A tryptophan sits on a loop of this target, offering its broad indole ring to any binder that comes close. The protein is a member of the glyoxalase/bleomycin resistance protein/dioxygenase family from Kineococcus radiotolerans, and the starting design was a 69-residue minibinder with three helices.

Target sequence: MTSPSSRGPPTMTMTTTVISVALPVADQDAALAFYTGVLGCELRHDVEVWPGVRMVEVVPPGSRVGLVLLPPDSPLPMAVRLGTSDADAAYERLAGTEGVVLHNEEVLRWDDVPPMFHFSDPDGNHLVYLEEPTTPDDDG

Starting binder: SDAKKEAKKEIEALQKRVLDAVKSKDEKGLREALRELEKIIKKTIEDPKEAEKLLKLIKIASIEMLLAQ

Folding the sequences together gives this model.
């Protein structure tokens, strides 16, 4: 549906990227050894964000997309993390989409953290939109 | 060293405060705990780029857990 708009289509300047994908793993140490040793991934992060909660992220060679290795019962969401150039536009589009469940009533904005919100797709998969710059050269 | 052990204990205590604030949906307490954690991490990690990267990751993870509830 190409409804008339009083403003130009923002989609020409809006981008969506994949930042990372979470994978359920039974043992984070064993998984880390597999991804780094067998698949040749590089370790991006291995951080205990609070007691007993460890975020392990690896990056396959030749990719910029991270793989987040989490226990299935982690309090961190088993989510696909997407980057957007415009979190408000993404939120509004999803709010008007049948089958989507928005987890937050608004885009969260904190100092020094990208604007973000969480949602579930129609199959119940957990996703996060984080707002990031549209180009790598614009990261000043 | 004893200084590193004390810093680790302070970081762990602040991480627990972060988790408690998330569980109680205490946004004000979460902001305070993250500010205190920032001070200790900046004193412990001399490279400011590395300290900033770590702090950003911790903040994002904390907010993701808050929002996932």
């Amino acid at each position: 549906m190409t409804s008339p708009s009083s403003r130009g289509p923002p989609t020409m300047t809006m981008t969506t990227t994949v930042i990372s994908v979470a994978l359920p793993v039974a043992d984070q140490d064993a998984a880390l050894a597999f991804y780094t040793g067998v698949l040749g991934c590089e370790l991006r992060h291995d951080v205990e964000v609070w007691p007993g909660v460890r975020m392990v992220e690896v990056v396959p060679p030749g990719s910029r997309v991270g793989l987040v290795l989490l226990p299935p019962d982690s309090p961190l969401p088993m989510a696909v993390r997407l980057g957007t150039s415009d979190a408000d536009a993404a939120y509004e589009r999803l709010a008007g989409t049948e089958g989507v469940v928005l987890h937050n009533e608004e885009v969260l904005r904190w100092d020094d953290v990208p604007p973000m919100f969480h949602f579930s797709d129609p199959d119940g998969n957990h996703l996060v939109y984080l707002e990031e710059p549209t180009t790598p050269d614009d990261d000043g | 060293s004893d200084a590193k052990k004390e810093a680790k204990k302070e970081i762990e205590a602040l991480q627990k405060r972060v988790l408690d604030a998330v569980k109680s949906k205490d946004e004000k307490g979460l902001r305070e705990a993250l500010r205190e954690l920032e001070k200790i991490i900046k004193k412990t990690i001399e490279d400011p780029k590395e300290a900033e990267k770590l702090l950003k990751l911790i903040k994002i993870a904390s907010i993701e857990m808050l929002l996932a509830q």

That tryptophan is the target's W110, and the binder's second helix rested against it. The first helix met another target tryptophan, W50, which lies on a strand. The third helix ran across the site, from H45 and V47 past R81 to the loop bearing N104. A script chose the substitutions, making each on the best design so far. All structures and binding effects here came from computational prediction, and none was measured.

The first trial was I63L, in the binder's third helix, and as I read the prediction, it was a non-event for binding. The isoleucine had nestled among the target's L108, W110, V113 and M116. Leucine, the same size but branched farther from the backbone, let go of V113 and kept the others. This greasy patch apparently accepted either shape, and I63 stayed.

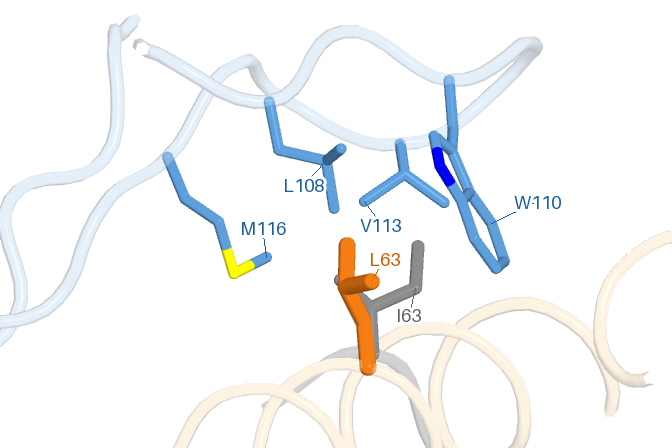
I63L beside the target's L108, W110, V113 and M116, with the old side chain in gray, the new one in orange and target residues in blue. Throughout, dashed lines are the polar contacts of just the one model drawn; only those that persist from model to model count as bonds in the text.

With K16T in the first helix, the binder was predicted to hold the target about as before. Neither lysine nor threonine made a steady contact with the target, so the lost charge had no obvious partner to miss. The neighboring binder residue Q15 slipped off the target's P51 at no evident cost. The substitution was not kept.

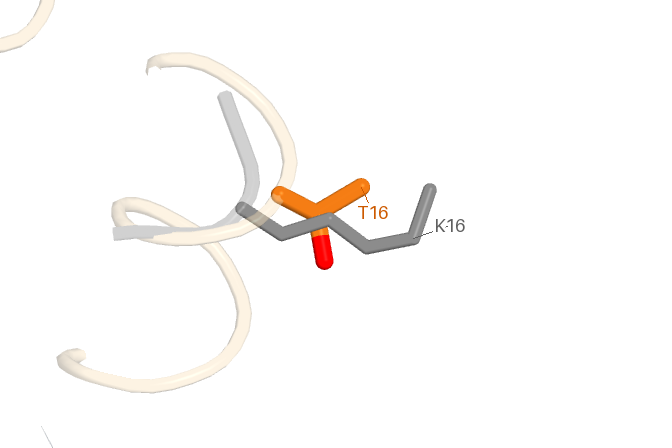
K16T, with the old binder laid onto the new pose and no target residue near enough to draw.

With L19Y, a turn farther along that helix, the modelled association seemed to improve. Leucine had touched only the target's W50, whereas tyrosine kept that contact and also reached P75. Aromatic rings pair well with both tryptophan and proline, and the added reach probably outweighed the contacts that lapsed in the third helix, those of L57 with the target's M55 and E64 with its H118. Y19 was carried forward.

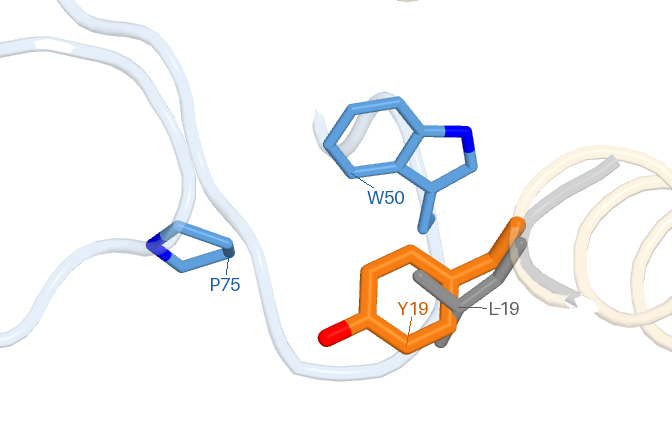
L19Y with the target's W50 and P75.

Against the best design so far, E64D in the third helix likely won on predicted binding. The glutamate had formed a salt bridge with the target's R81, leaned on R81 and M116, and had a backbone hydrogen bond with H118. Aspartate preserved the salt bridge, settled against P77 and H118, and hydrogen-bonded to the histidine through side chains. Being one carbon shorter may have placed the acid better between its two polar partners.

Elsewhere, the binder's K59 gained a hydrogen bond to the backbone of the target's D111, while the binder's R31 left W110 and its I60 left P114. D64 joined Y19 in the design.

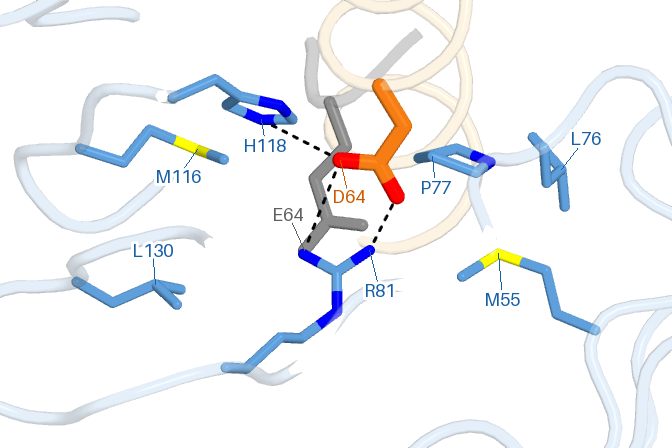
E64D among target residues including P77, R81, M116 and H118.

The next trial, L57K, came out of the prediction as a large loss for binding. In the third helix, L57 had covered the target's H45, V47 and M55. Lysine gave up V47 and formed a salt bridge with the target's own E57, while the binder's K59 lost its hydrogen bond to D111. A new charge pair was apparently poor payment for leucine's fit on a largely nonpolar stretch of strand, and L57 remained.

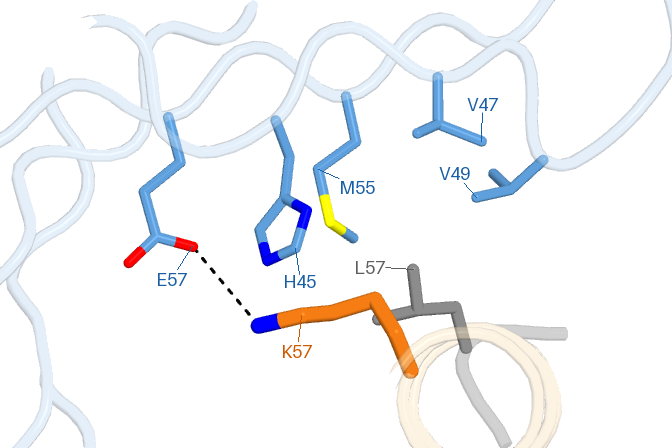
L57K with the target's H45, V47, V49, M55 and E57.

Once A61G was made, one helical turn along, the binder was expected to bind more loosely. Alanine's methyl group had tucked against the target's V49 and W50. Glycine lost both and only grazed M55 and L76. Removing the methyl probably left a small gap, and glycine also tends to destabilize a helix. The design kept its alanine.

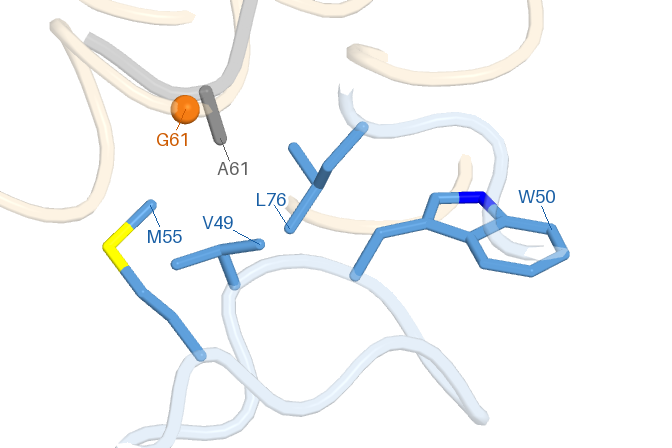
A61G with the target's V49, W50, M55 and L76.

With S62A next door, the computed association seemed to deteriorate. Serine had been lying against the target's W110, but alanine found no lasting partner. The binder's A61 also came off W50, and its Q15 lost a hydrogen bond to the backbone of the target's E48. The small hydroxyl may have helped seat the helix between the tryptophans, although no hydrogen bond from it to the target appeared. S62 was retained.

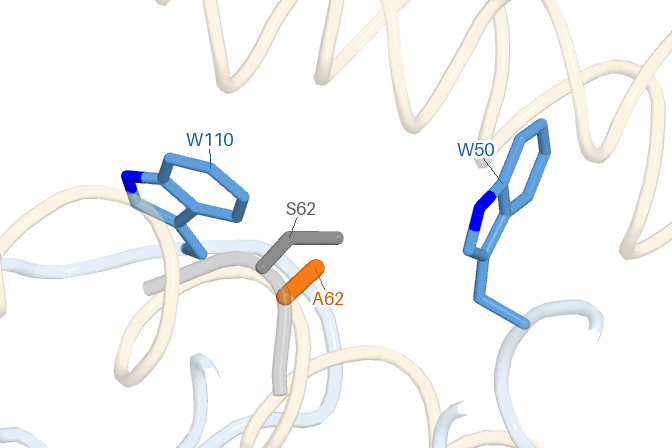
S62A with the target's W50 and W110.

Set against the best design so far, D64T likely lost on predicted binding. Threonine still touched the target's P77 and H118, but the salt bridge to R81 and the hydrogen bond to H118 were gone. A hydroxyl cannot balance an arginine's charge as a carboxylate can, which plausibly explains the drop. The aspartate stayed.

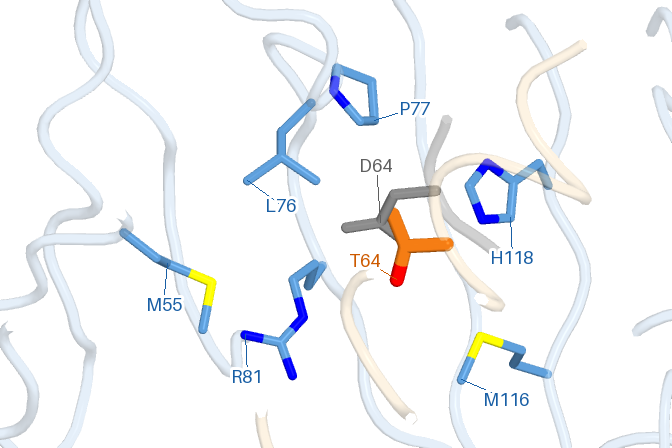
D64T near the target's P77, R81, M116 and H118.

D64I, to judge by the model, was a loss for binding. Isoleucine rested on the target's P77 and M116 and had a backbone hydrogen bond with H118, but it offered R81 no charge. The binder's K59 again lost its hold on the backbone of D111. Nonpolar contact did not seem to replace what the acid supplied, so this variant was dropped.

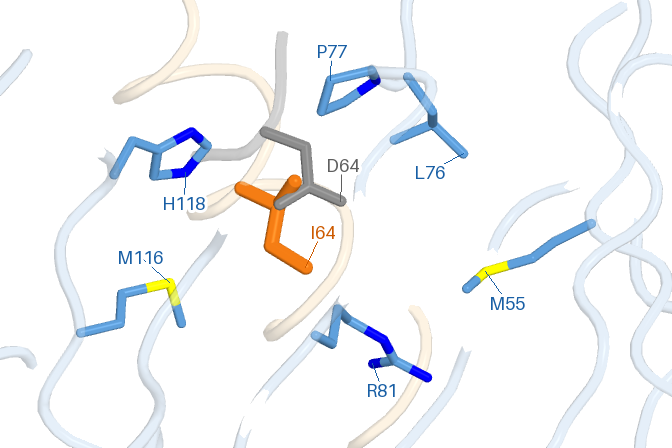
D64I with the target's L76, P77, R81, M116 and H118.

Once I58V was introduced in the third helix, the binder was predicted to bind much as it had. Isoleucine and valine both lay against the target's V49, so the carbon that was trimmed away seemed dispensable. The binder's K56 parted from the target's P114 with little apparent effect. I58 remained for the next trial.

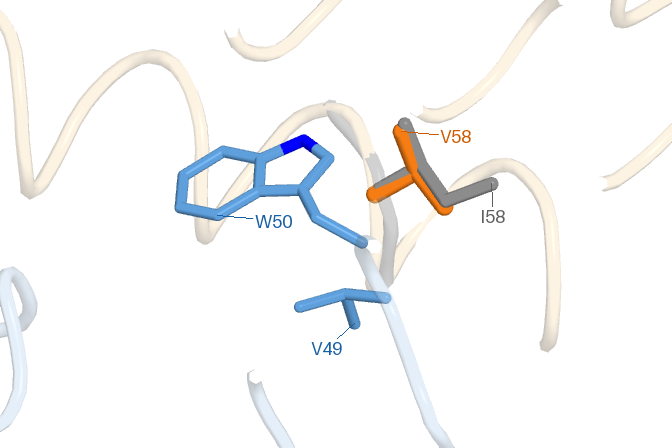
I58V beside the target's V49 and W50.

With D64Y, the predicted association deteriorated sharply. Tyrosine spread over the target's P77, R81 and H118 and reached V128, keeping a backbone hydrogen bond with H118 but forfeiting the salt bridge. The binder's K59 lost its bond to D111, and its S62 left W110. Like threonine and isoleucine, tyrosine lacked the charge, and its bulk may also have nudged the helix out of place. Touching more of the target was no help here, and D64 was kept.

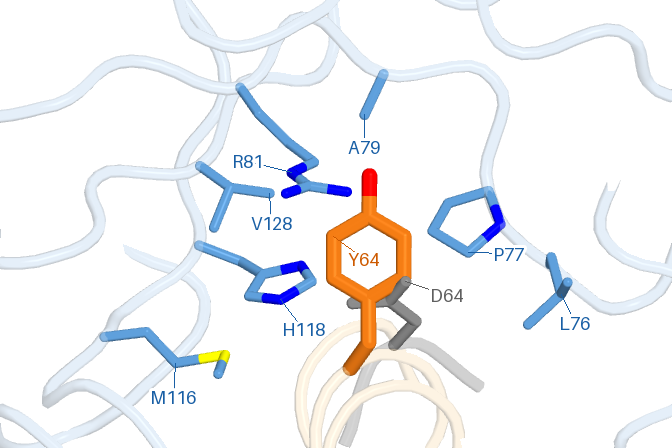
D64Y among target residues including P77, R81, H118 and V128.

Compared with the best design so far, A61L was a likely loser on modelled binding. Leucine held on to the target's V49 and reached M55 and L76, but it lost alanine's contact with W50. Its binder neighbors shifted too, I58 leaving V49 and S62 leaving W110. Since glycine had also fared worse, the space here appeared to suit a methyl group, and A61 stayed.

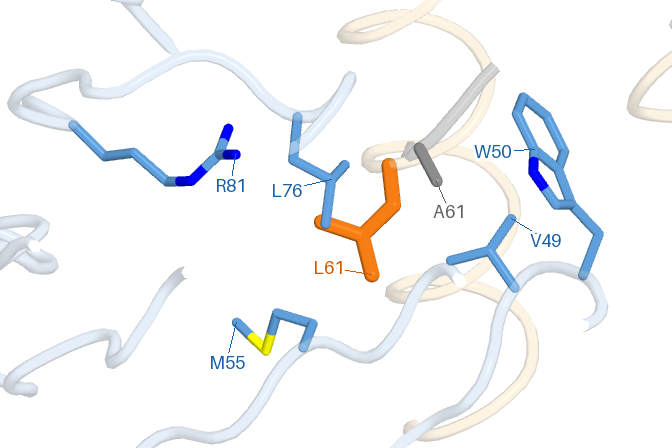
A61L with the target's V49, W50, M55, L76 and R81.

The way I read the prediction, I58T was a gain for binding. Where isoleucine had pressed on the target's V49, threonine only brushed V49 and W50, and the binder's Q15 moved into contact with V49. Valine has nearly the same shape and had made little difference, which points to the hydroxyl or to a subtle repacking around it. The contacts alone do not explain the gain. T58 was carried forward alongside Y19 and D64.

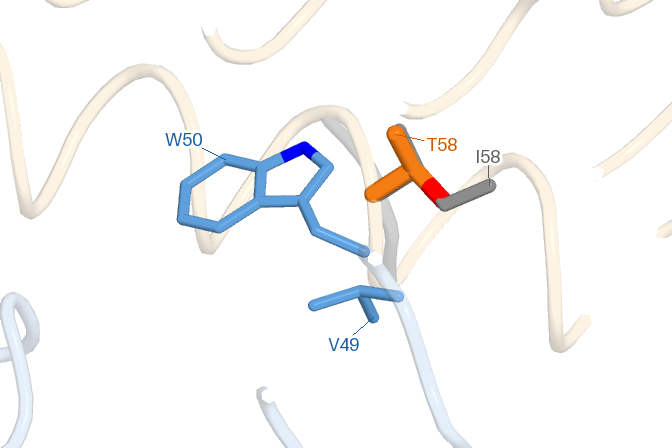
I58T next to the target's V49 and W50.

With A68S in place near the end of the third helix, the binder was expected to bind about as tightly as before. Both residues touched the target's P77, and the other contacts were unchanged. The added hydroxyl found no hydrogen-bonding partner on the target and seemed to cause no trouble either. The design kept A68.

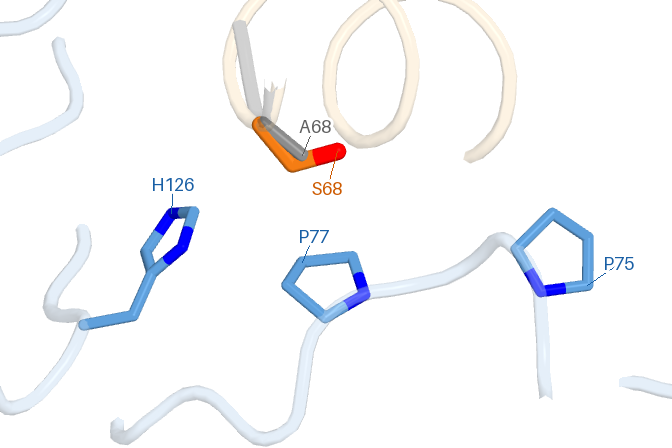
A68S with the target's P75, P77 and H126.

With L57I, the association seemed to weaken in the model. Isoleucine touched the same target residues as leucine, H45, V47 and M55, and the binder's K53 even gained a hydrogen bond to the backbone of the target's R44. The contacts therefore give no clear reason. Branching next to the backbone may have fitted the surface or the helix less well, and together with the lysine result this suggested a preference for leucine's particular shape. L57 was retained.

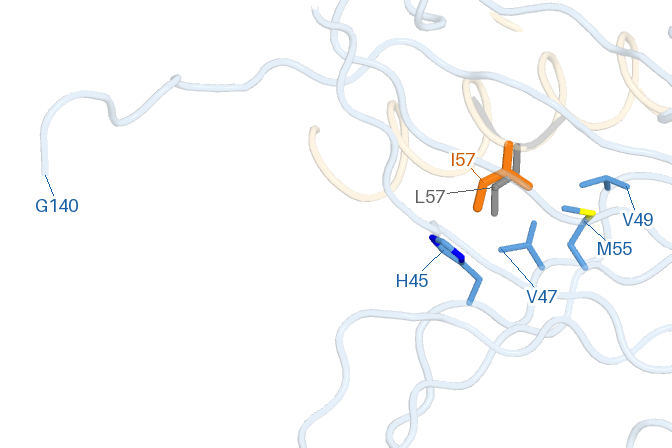
L57I with target residues including H45, V47, V49 and M55.

Against the best design so far, E46D likely tied on predicted binding. This binder residue lay in the loop between the second and third helices, where neither acid had a steady contact with the target. The same shortening had helped at position 64, but there the acid had partners to meet. E46 was left as it was.

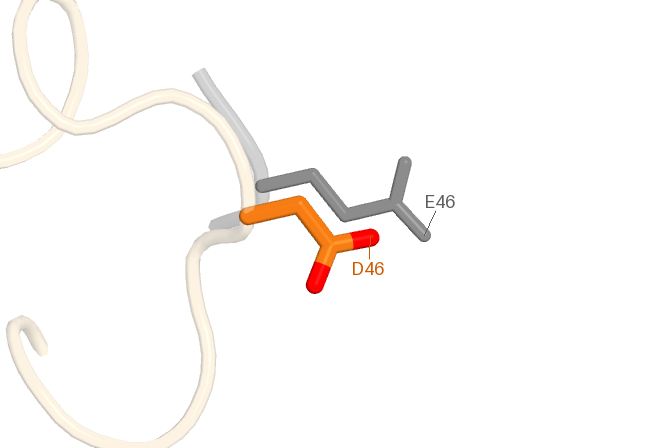
E46D, with no target residue close enough to be drawn.

K59F, in the third helix, was by my reading of the model a large loss for binding. Lysine had been using its whole length: its carbon chain lay along the target's W110 and V113, while its charged tip hydrogen-bonded to the backbone of D111 and formed a salt bridge with D112. Phenylalanine kept only V113. Across the interface, the binder's Y19 also lost P75, and its Q15 lost its bond to E48. A ring with no charge or hydrogen-bond donor was probably a poor match for this acidic loop, and K59 stayed.

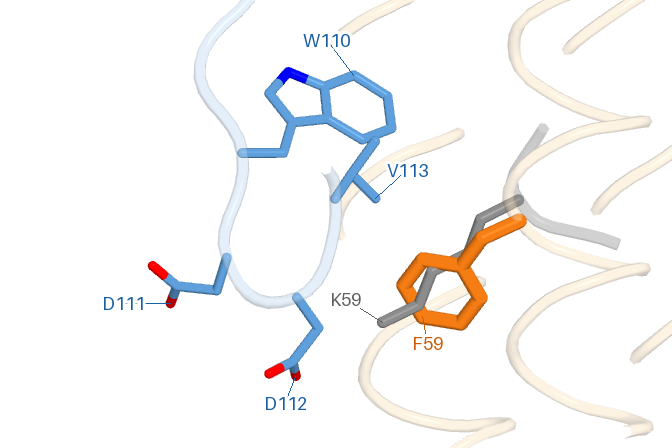
K59F with the target's W110, D111, D112 and V113.

The best design overall carried L19Y, I58T and E64D. Its predicted binding was far better than that of the starting design, and its interface was modelled with confidence.

Final binder: SDAKKEAKKEIEALQKRVYDAVKSKDEKGLREALRELEKIIKKTIEDPKEAEKLLKLTKIASIDMLLAQ

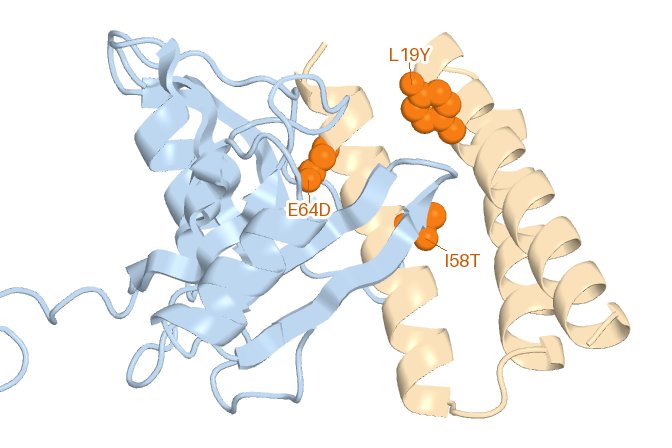
The final complex, with the target in pale blue, the binder in pale orange and the side chains that differ from the start as orange spheres.

For this target, the predictions favor a binder that covers both tryptophans and supplies two well-placed charges. On the W50 side, they favor tyrosine at binder position 19, reaching on to the target's P75, with M65 alongside and Q15 hydrogen-bonding to the backbone of the target's E48 and V49. Around W110, the final model used the binder's L30, L34, I63 and L66. Of these only position 63 was varied, and leucine served about as well there. The favored charges are a short acid at binder position 64, facing the target's R81 and H118, and lysine at 59, facing its D111 and D112.

Elsewhere along the binder's third helix, the predictions favor a close fit: leucine at 57 over the target's H45, V47 and M55, threonine at 58, alanine at 61 and serine at 62. They argue against uncharged residues at 64, phenylalanine at 59, lysine or isoleucine at 57, glycine or leucine at 61, and removing the hydroxyl at 62. Binder positions 16, 46 and 68 tolerated the substitutions tried, with little change in predicted binding.